The target is a bacterial DUF4242 domain-containing protein, possibly just one domain of it: MPTFIIERDVPGADKLSQDDLCALSAKSNAVVADLGVPYTWITSYVAGDKLYCVHEAPSADVIREHAERGGFPANRITEVAAVIGPSTASQGRGK

The starting design is an 82-residue minibinder: RRVRVLGYDAVVAPYESPRRDLPGVSVHQHRLGKFILVNVFIRRRGLWVEARIERPPSSDDDAVLREAADLARAIIRELGLD

In silico complex, binder last:
């Protein structure tokens, strides 16, 4: 199932209180539970005036349905091509 | 893609997945500690459109929702979705 990064423009996002973040998170969980298709909210990063959300979903259209049901901005949706980290350097050329 | 309508940025994308039984126009309001976040969603003629309004937390809820409805109507007219 594809993974997507969703950029959400929320001016003042880095100043949202823990209570605000809790409320937004609860709404997202309720939407995910009610979508009726495979969907995983992996994580979200709140930085500056943006949220950078990482979801697994069947398609970008499903990402947009999640956004629509939850009332969340979904300004740019990009499919993840690869995930790398420190251990990737040790994997070498062994395809 | 992005377009501007009444001074707001709107995100426009094709929408071709199997239809779900959702309204063609919806408005969602989140009352947060620092502001009111309102999102307008339009799904018509194979397009998905999203626009966002932010207002001070002192704003009247009904006035903000009316503004969002006016924005939705303006987007529909501007993009020929009526």
């Amino acid at each position: 199932m594809p993974t997507f990064i969703i950029e959400r423009d929320v001016p003042g996002a880095d100043k949202l209180s823990q209570d605000d973040l809790c409320a937004l998170s609860a709404k997202s969980n309720a939407v995910v539970a009610d979508l009726g298709v495979p969907y995983t909210w992996i994580t979200s990063y709140v930085a500056g005036d943006k949220l950078y959300c990482v979801h697994e979903a069947p398609s970008a259209d499903v990402i947009r349905e999640h956004a629509e049901r939850g009332g969340f901005p979904a300004n740019r949706i990009t499919e993840v091509a690869a995930v790398i980290g420190p251990s990737t350097a040790s994997q070498g050329r062994g395809k | 893609r992005r377009v501007r309508v009444l001074g707001y940025d709107a995100v426009v994308a094709p929408y071709e997945s199997p239809r779900r039984d959702l309204p063609g126009v919806s408005v969602h309001q989140h009352r947060l500690g620092k502001f009111i976040l309102v999102n307008v969603f339009i799904r018509r003629r194979g397009l998905w459109v999203e626009a966002r309004i932010e207002r001070p937390p002192s704003s009247d809820d009904d006035a903000v929702l009316r503004e969002a409805a006016d924005l939705a109507r303006a987007i529909i007219r501007e993009l020929g979705l009526d």

The site on the target has a charged helical face, with Asp61, Arg64, Glu65, Glu68 and Arg69, and a largely nonpolar loop from Gly71 to Ala74. Another loop supplies Val10 and Pro11, strands contribute Asp9 and Asn75, and Asp20 and Leu24 sit on a further helix. The structures and changes in binding described here are all predictions, not measurements. Every mutation is in the binder, and each variant is compared with the reference, the best design so far. At the outset, the model cannot place the binder on the target with confidence.

The first variant pairs H30M with R52Q and is predicted to improve binding, becoming the reference. A defined pose appears. Met30, on the binder's third strand, brushes the target's Leu24, Gly70 and Gly71, while Gln52, on the fifth, hydrogen-bonds to the backbone of target Asp9. Both suit their surroundings chemically, but their contributions cannot be separated.

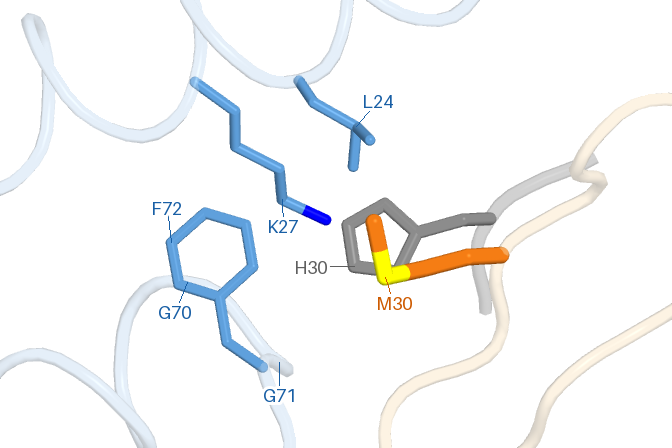
H30M beside target Leu24, Gly70 and Gly71, with the old side chain gray, the new one orange and target residues blue. The close-ups each come from a single predicted structure, whose polar contacts are dashed; the description keeps to bonds found in a majority of the models.

With M30L and L32W, predicted affinity is far lower, and the model no longer settles on a pose. In the reference, Leu32 of the third strand rests against target Leu24. Tryptophan may be too bulky there, though the branched leucine at 30 could also be responsible.

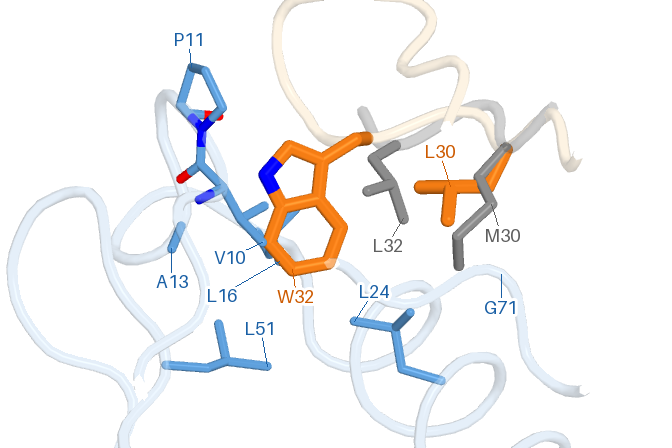
M30L and L32W laid onto the reference pose, near target Leu16, Leu24 and Gly71.

F41W, on the fourth strand, is predicted to impair binding. Tryptophan lies against target Ala67, Glu68 and Gly71 just as phenylalanine does, and the binder's Gln52 even gains contact with target Pro73. The contacts leave the loss unexplained.

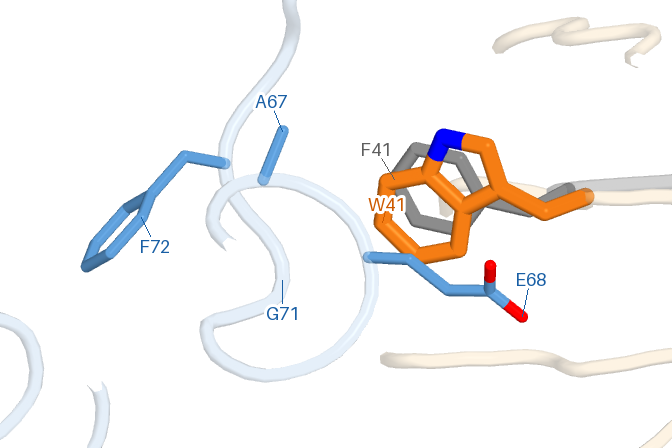
F41W with target Ala67, Glu68, Gly71 and Phe72.

The variant carrying L32E and F35Y is much less likely to bind, by the model, and has no reliable pose. Leu32 and Phe35 make hydrophobic contacts with target Leu24 and Pro11, respectively. Both replacements add polarity, and glutamate would also bring a negative charge near target Asp20, so either could be costly.

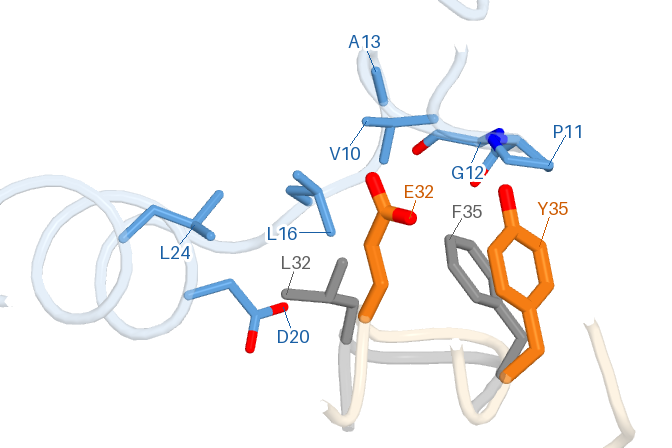
L32E and F35Y laid onto the reference pose, near target Pro11, Asp20 and Leu24.

M30P is far inferior by the score, and again the pose becomes uncertain. Methionine only grazes the target here, so the likelier cause lies within the binder: proline lacks a backbone NH and tends to disrupt strands.

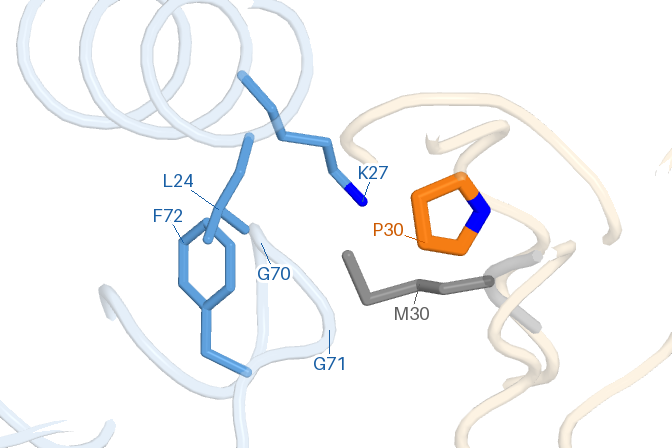
M30P near target Leu24, Gly70 and Gly71.

L37Y, on the fourth strand, raises predicted affinity and is carried forward. Leucine only skims target Val10, Pro11 and Pro73, whereas tyrosine packs against Val10 and hydrogen-bonds to the backbone of Pro11. A longer side chain with a polar tip seems to suit this loop, even though the binder's Leu22 loses contact with target Arg69.

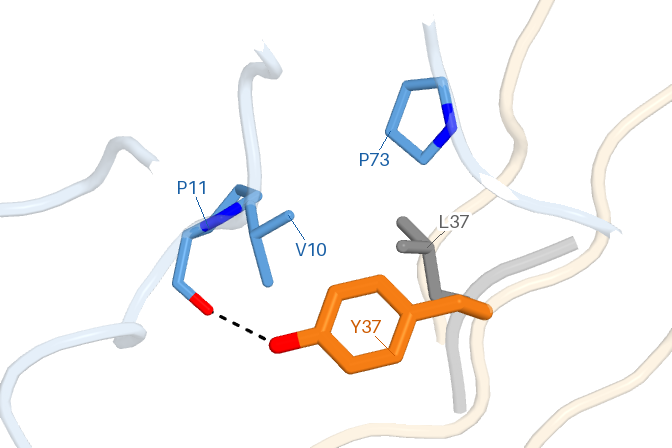
L37Y with target Val10, Pro11 and Pro73.

G24Y leaves predicted binding about the same, so the reference stands. Neither glycine nor tyrosine at this third-strand position keeps in contact with the target. A new contact between binder Arg19 and target Val37 brings no evident benefit.

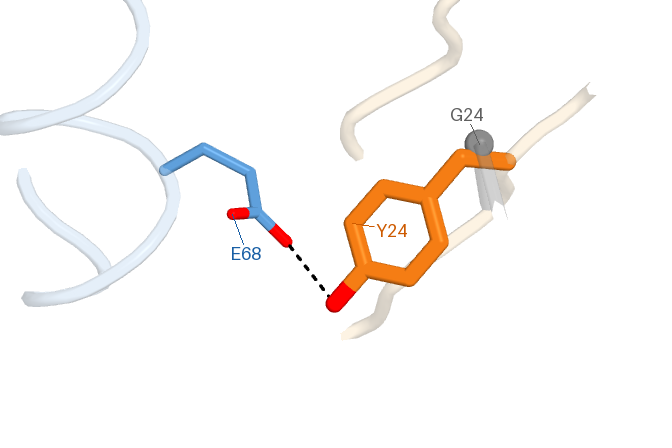
G24Y with target Glu68.

Together, E16D and L32A are predicted to weaken binding. Binder loop residue 16 keeps its backbone hydrogen bond to target Asp61, but Ala32 gives up leucine's packing on target Leu24 and merely brushes Leu16 and Asp20. Other contacts shift too, and binder Gln52 loses its bond to target Asp9. The shortened side chain at 32 is a plausible cause, though it is not tested alone.

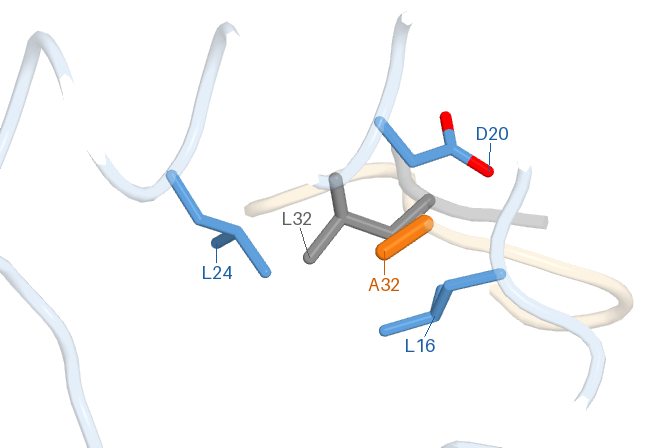
L32A with target Leu16, Asp20 and Leu24.

S58D makes no real difference to the score. This binder loop position has no lasting contact with the target as either serine or aspartate.

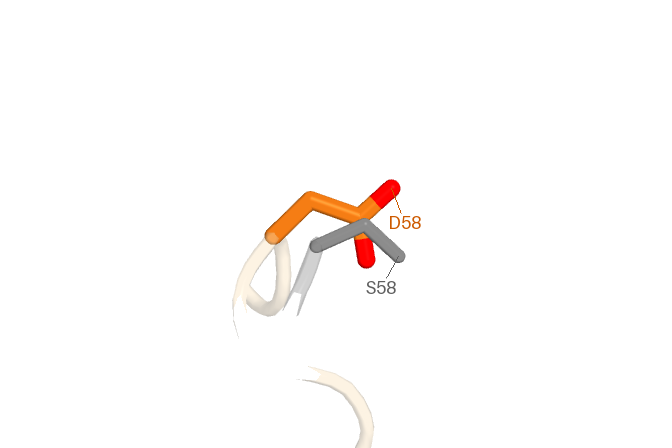
S58D, with no target residue close enough to draw.

Q52W makes the design less likely to bind, by the model. Tryptophan packs against target Asn75 but gives up glutamine's hydrogen bond to the Asp9 backbone. The binder's Tyr37 also switches partners, leaving target Val10 and Pro11 for Asp9 and Pro73. The large ring appears to disturb a favorable arrangement around this loop.

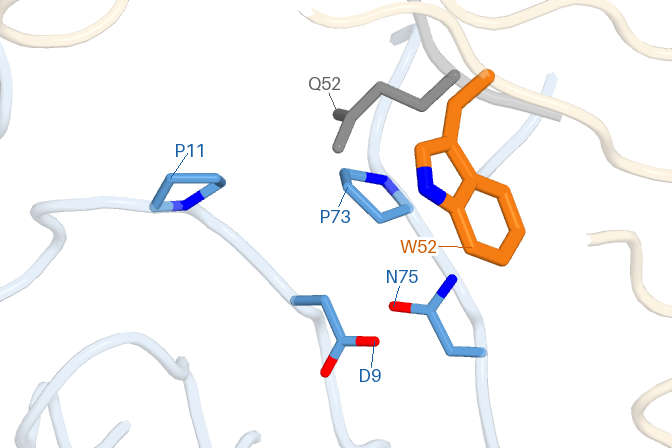
Q52W with target Asp9, Pro11, Pro73 and Asn75.

Predicted affinity is lower with S26H, on the third strand. Histidine keeps serine's hydrogen bond to target Glu68 and adds packing against it, but binder Glu50 loses both its packing on target Ala74 and its bond to that backbone. The larger residue may nudge the sheet out of position.

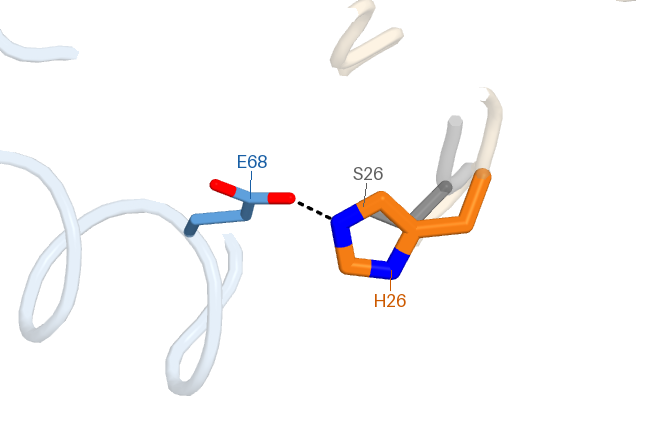
S26H with target Glu68.

S17Y scores about level with the reference. In this binder loop, serine touches target Asp61 and bonds to it through the backbone, while tyrosine makes no stable contact. Binder Asn39 gains contact with target Gly71, and Glu50 again lets go of target Ala74, so that loss alone probably does not explain the S26H result.

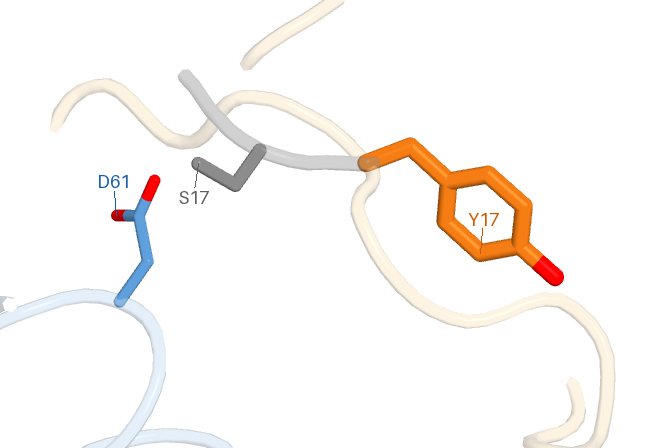
S17Y with target Asp61.

E54V, on the fifth strand, is superior by the score and becomes the reference. Both side chains pack against target Pro11, but valine does so without placing a charge beside the nonpolar ring, and it favors strand structure. Either could explain the gain. Binder Leu22 now also meets target Glu65 and Arg69, and Asn39 meets target Gly71.

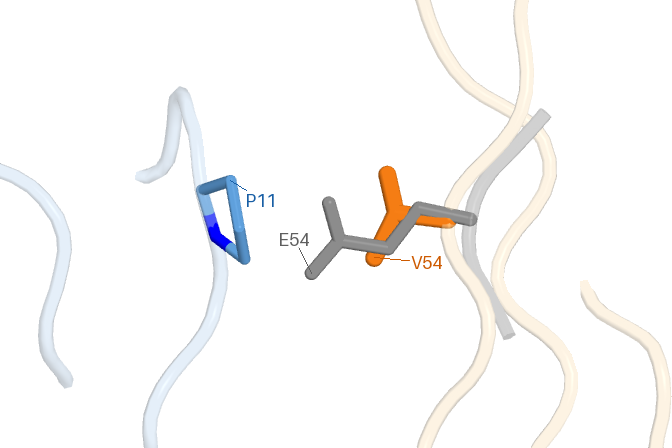
E54V with target Pro11.

Combining L32F with V54K is predicted to impair binding severely. Phe32 keeps target Leu24 but loses Asp20, which Leu32 also contacts in this reference. Lys54 still touches target Pro11, while binder Phe35 no longer does. Returning a charge to 54 may hurt, as may the ring at 32.

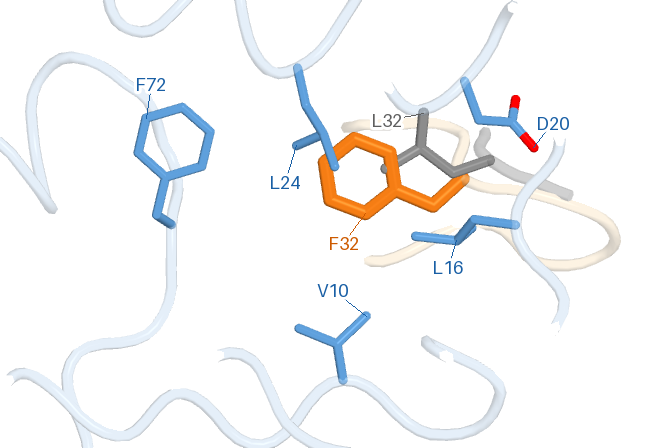
L32F with target Leu16, Asp20, Leu24 and Phe72.

D21N with L32P lowers predicted affinity. Neutralizing Asp21, in a binder loop, removes its salt bridge to target Arg69. Pro32 retains target Leu24 but not Asp20, and binder Gln52 loses its bond to target Asp9. The missing charge pair and a proline in a strand are both credible causes.

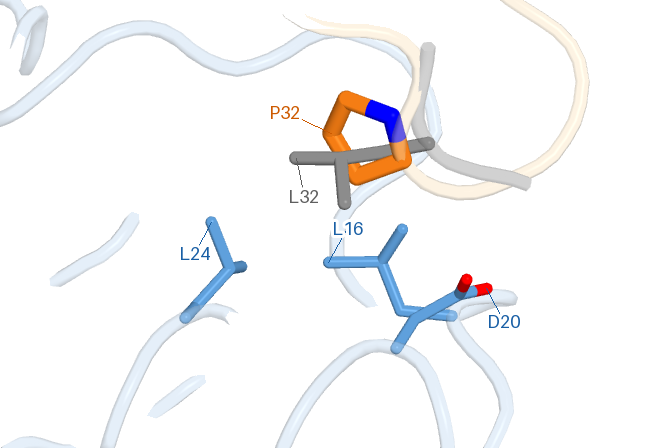
L32P with target Leu16, Asp20 and Leu24.

A13D and P14L, on the second strand, leave the score essentially unchanged. Asp13 adds a salt bridge to the packing that alanine makes with target Arg64, and position 14 stays at the fringe of target Asp61 and Arg64. Further salt bridges form elsewhere as some packing is lost. Exposed charge pairs often yield little, since water competes for both partners.

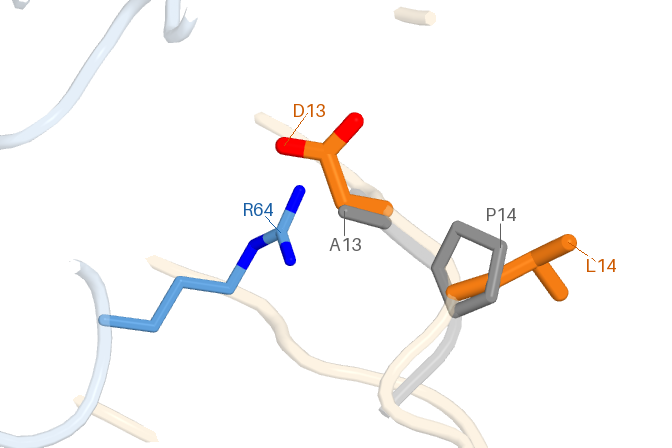
A13D and P14L with target Arg64.

P14F with W48Y is about as likely to bind as the reference, by the model. Phe14 only grazes target Asp61, and Tyr48, on the fifth strand, packs against target Arg64 as tryptophan does. Binder Tyr15 loses its contacts with target Asp61 and Glu65 at no apparent net cost.

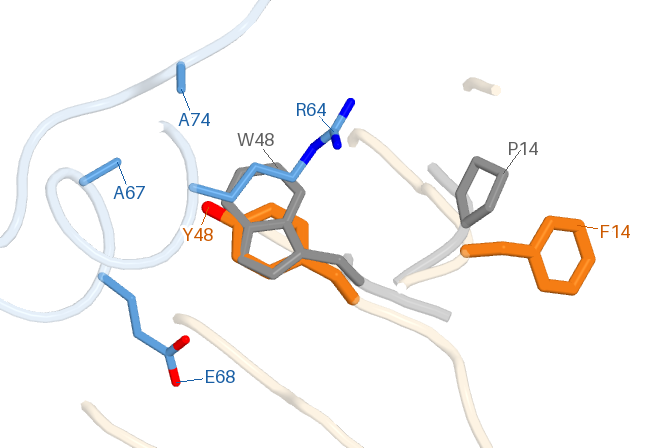
P14F and W48Y with target Arg64, Ala67, Glu68 and Ala74.

Predicted affinity holds steady with R2L. Arginine on this first strand only just reaches target Asp9 and Asn75, so little seems to be lost when leucine falls out of contact.

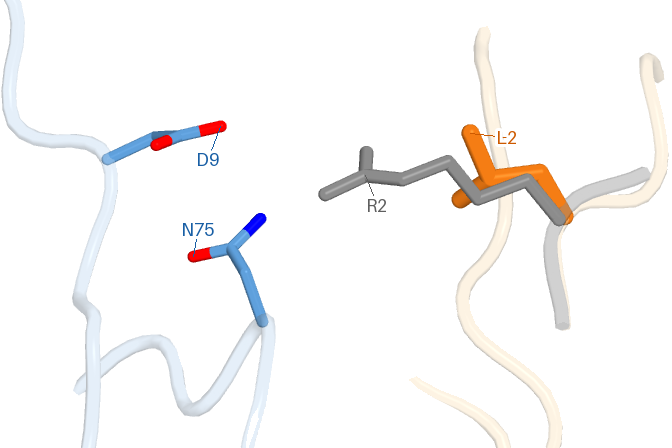
R2L with target Asp9 and Asn75.

E16N and W48M together are predicted to improve binding, and both are kept. Asn16 preserves the backbone bond to target Asp61 while removing a negative charge near it. Flexible Met48 packs against target Glu68 as well as Arg64. Binder Arg20 and Ser26 gain packing on target Glu65 and Glu68, respectively, while Tyr15 and Arg19 lose contacts with Glu65. Either mutation could account for the gain.

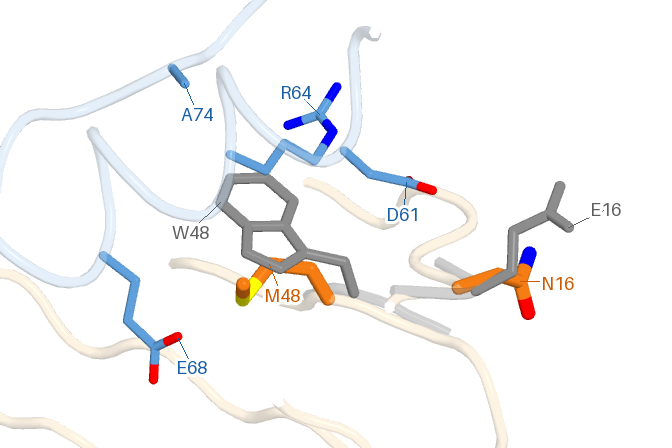
E16N and W48M with target Asp61, Arg64, Glu68 and Ala74.

This variant is the best overall. It carries E16N, H30M, L37Y, W48M, R52Q and E54V, has a confidently modelled interface, and is far superior to the start by the score.

Its sequence is: RRVRVLGYDAVVAPYNSPRRDLPGVSVHQMRLGKFIYVNVFIRRRGLMVEAQIVRPPSSDDDAVLREAADLARAIIRELGLD

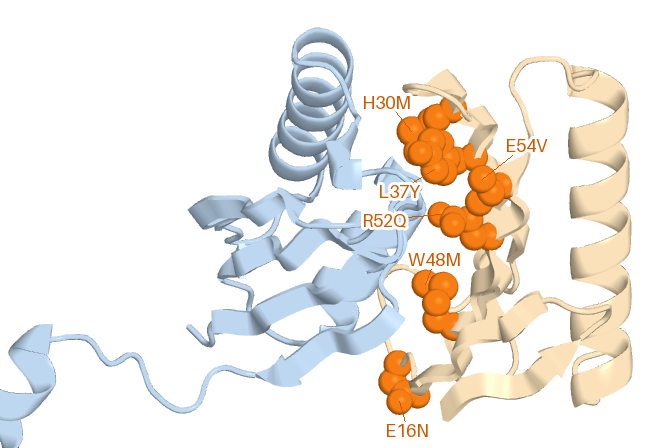
The final complex, with the target pale blue, the binder pale orange and side chains that differ from the start as orange spheres.

For this target, the predictions favor a sheet that pairs hydrophobic packing with hydrogen bonds to the target's backbone. Around target Asp9, Val10 and Pro11, that means tyrosine at binder position 37, glutamine at 52 and a small nonpolar residue such as valine at 54, each supported by a single-mutation comparison. Phe35 adds packing there. Leucine is the safest choice at 32, against target Asp20 and Leu24: every variant replacing it scores lower, although each also carries another mutation.

Along the target's charged helix, the predictions favor phenylalanine at binder position 41 and serine at 26, with Met48 and Asn16 supported as a pair. Binder Arg19, Arg20 and Arg43 form salt bridges to target Glu65 or Glu68, while Asn39 and Glu50 bond to the backbone of target Gly71 and Ala74, though none of these is tested by mutation. The changes to avoid, by the model, are tryptophan at 41 or 52, histidine at 26, proline in the third strand and probably a charge at 54. The substitutions tried at 2, 13, 14, 17, 24 and 58 make little predicted difference.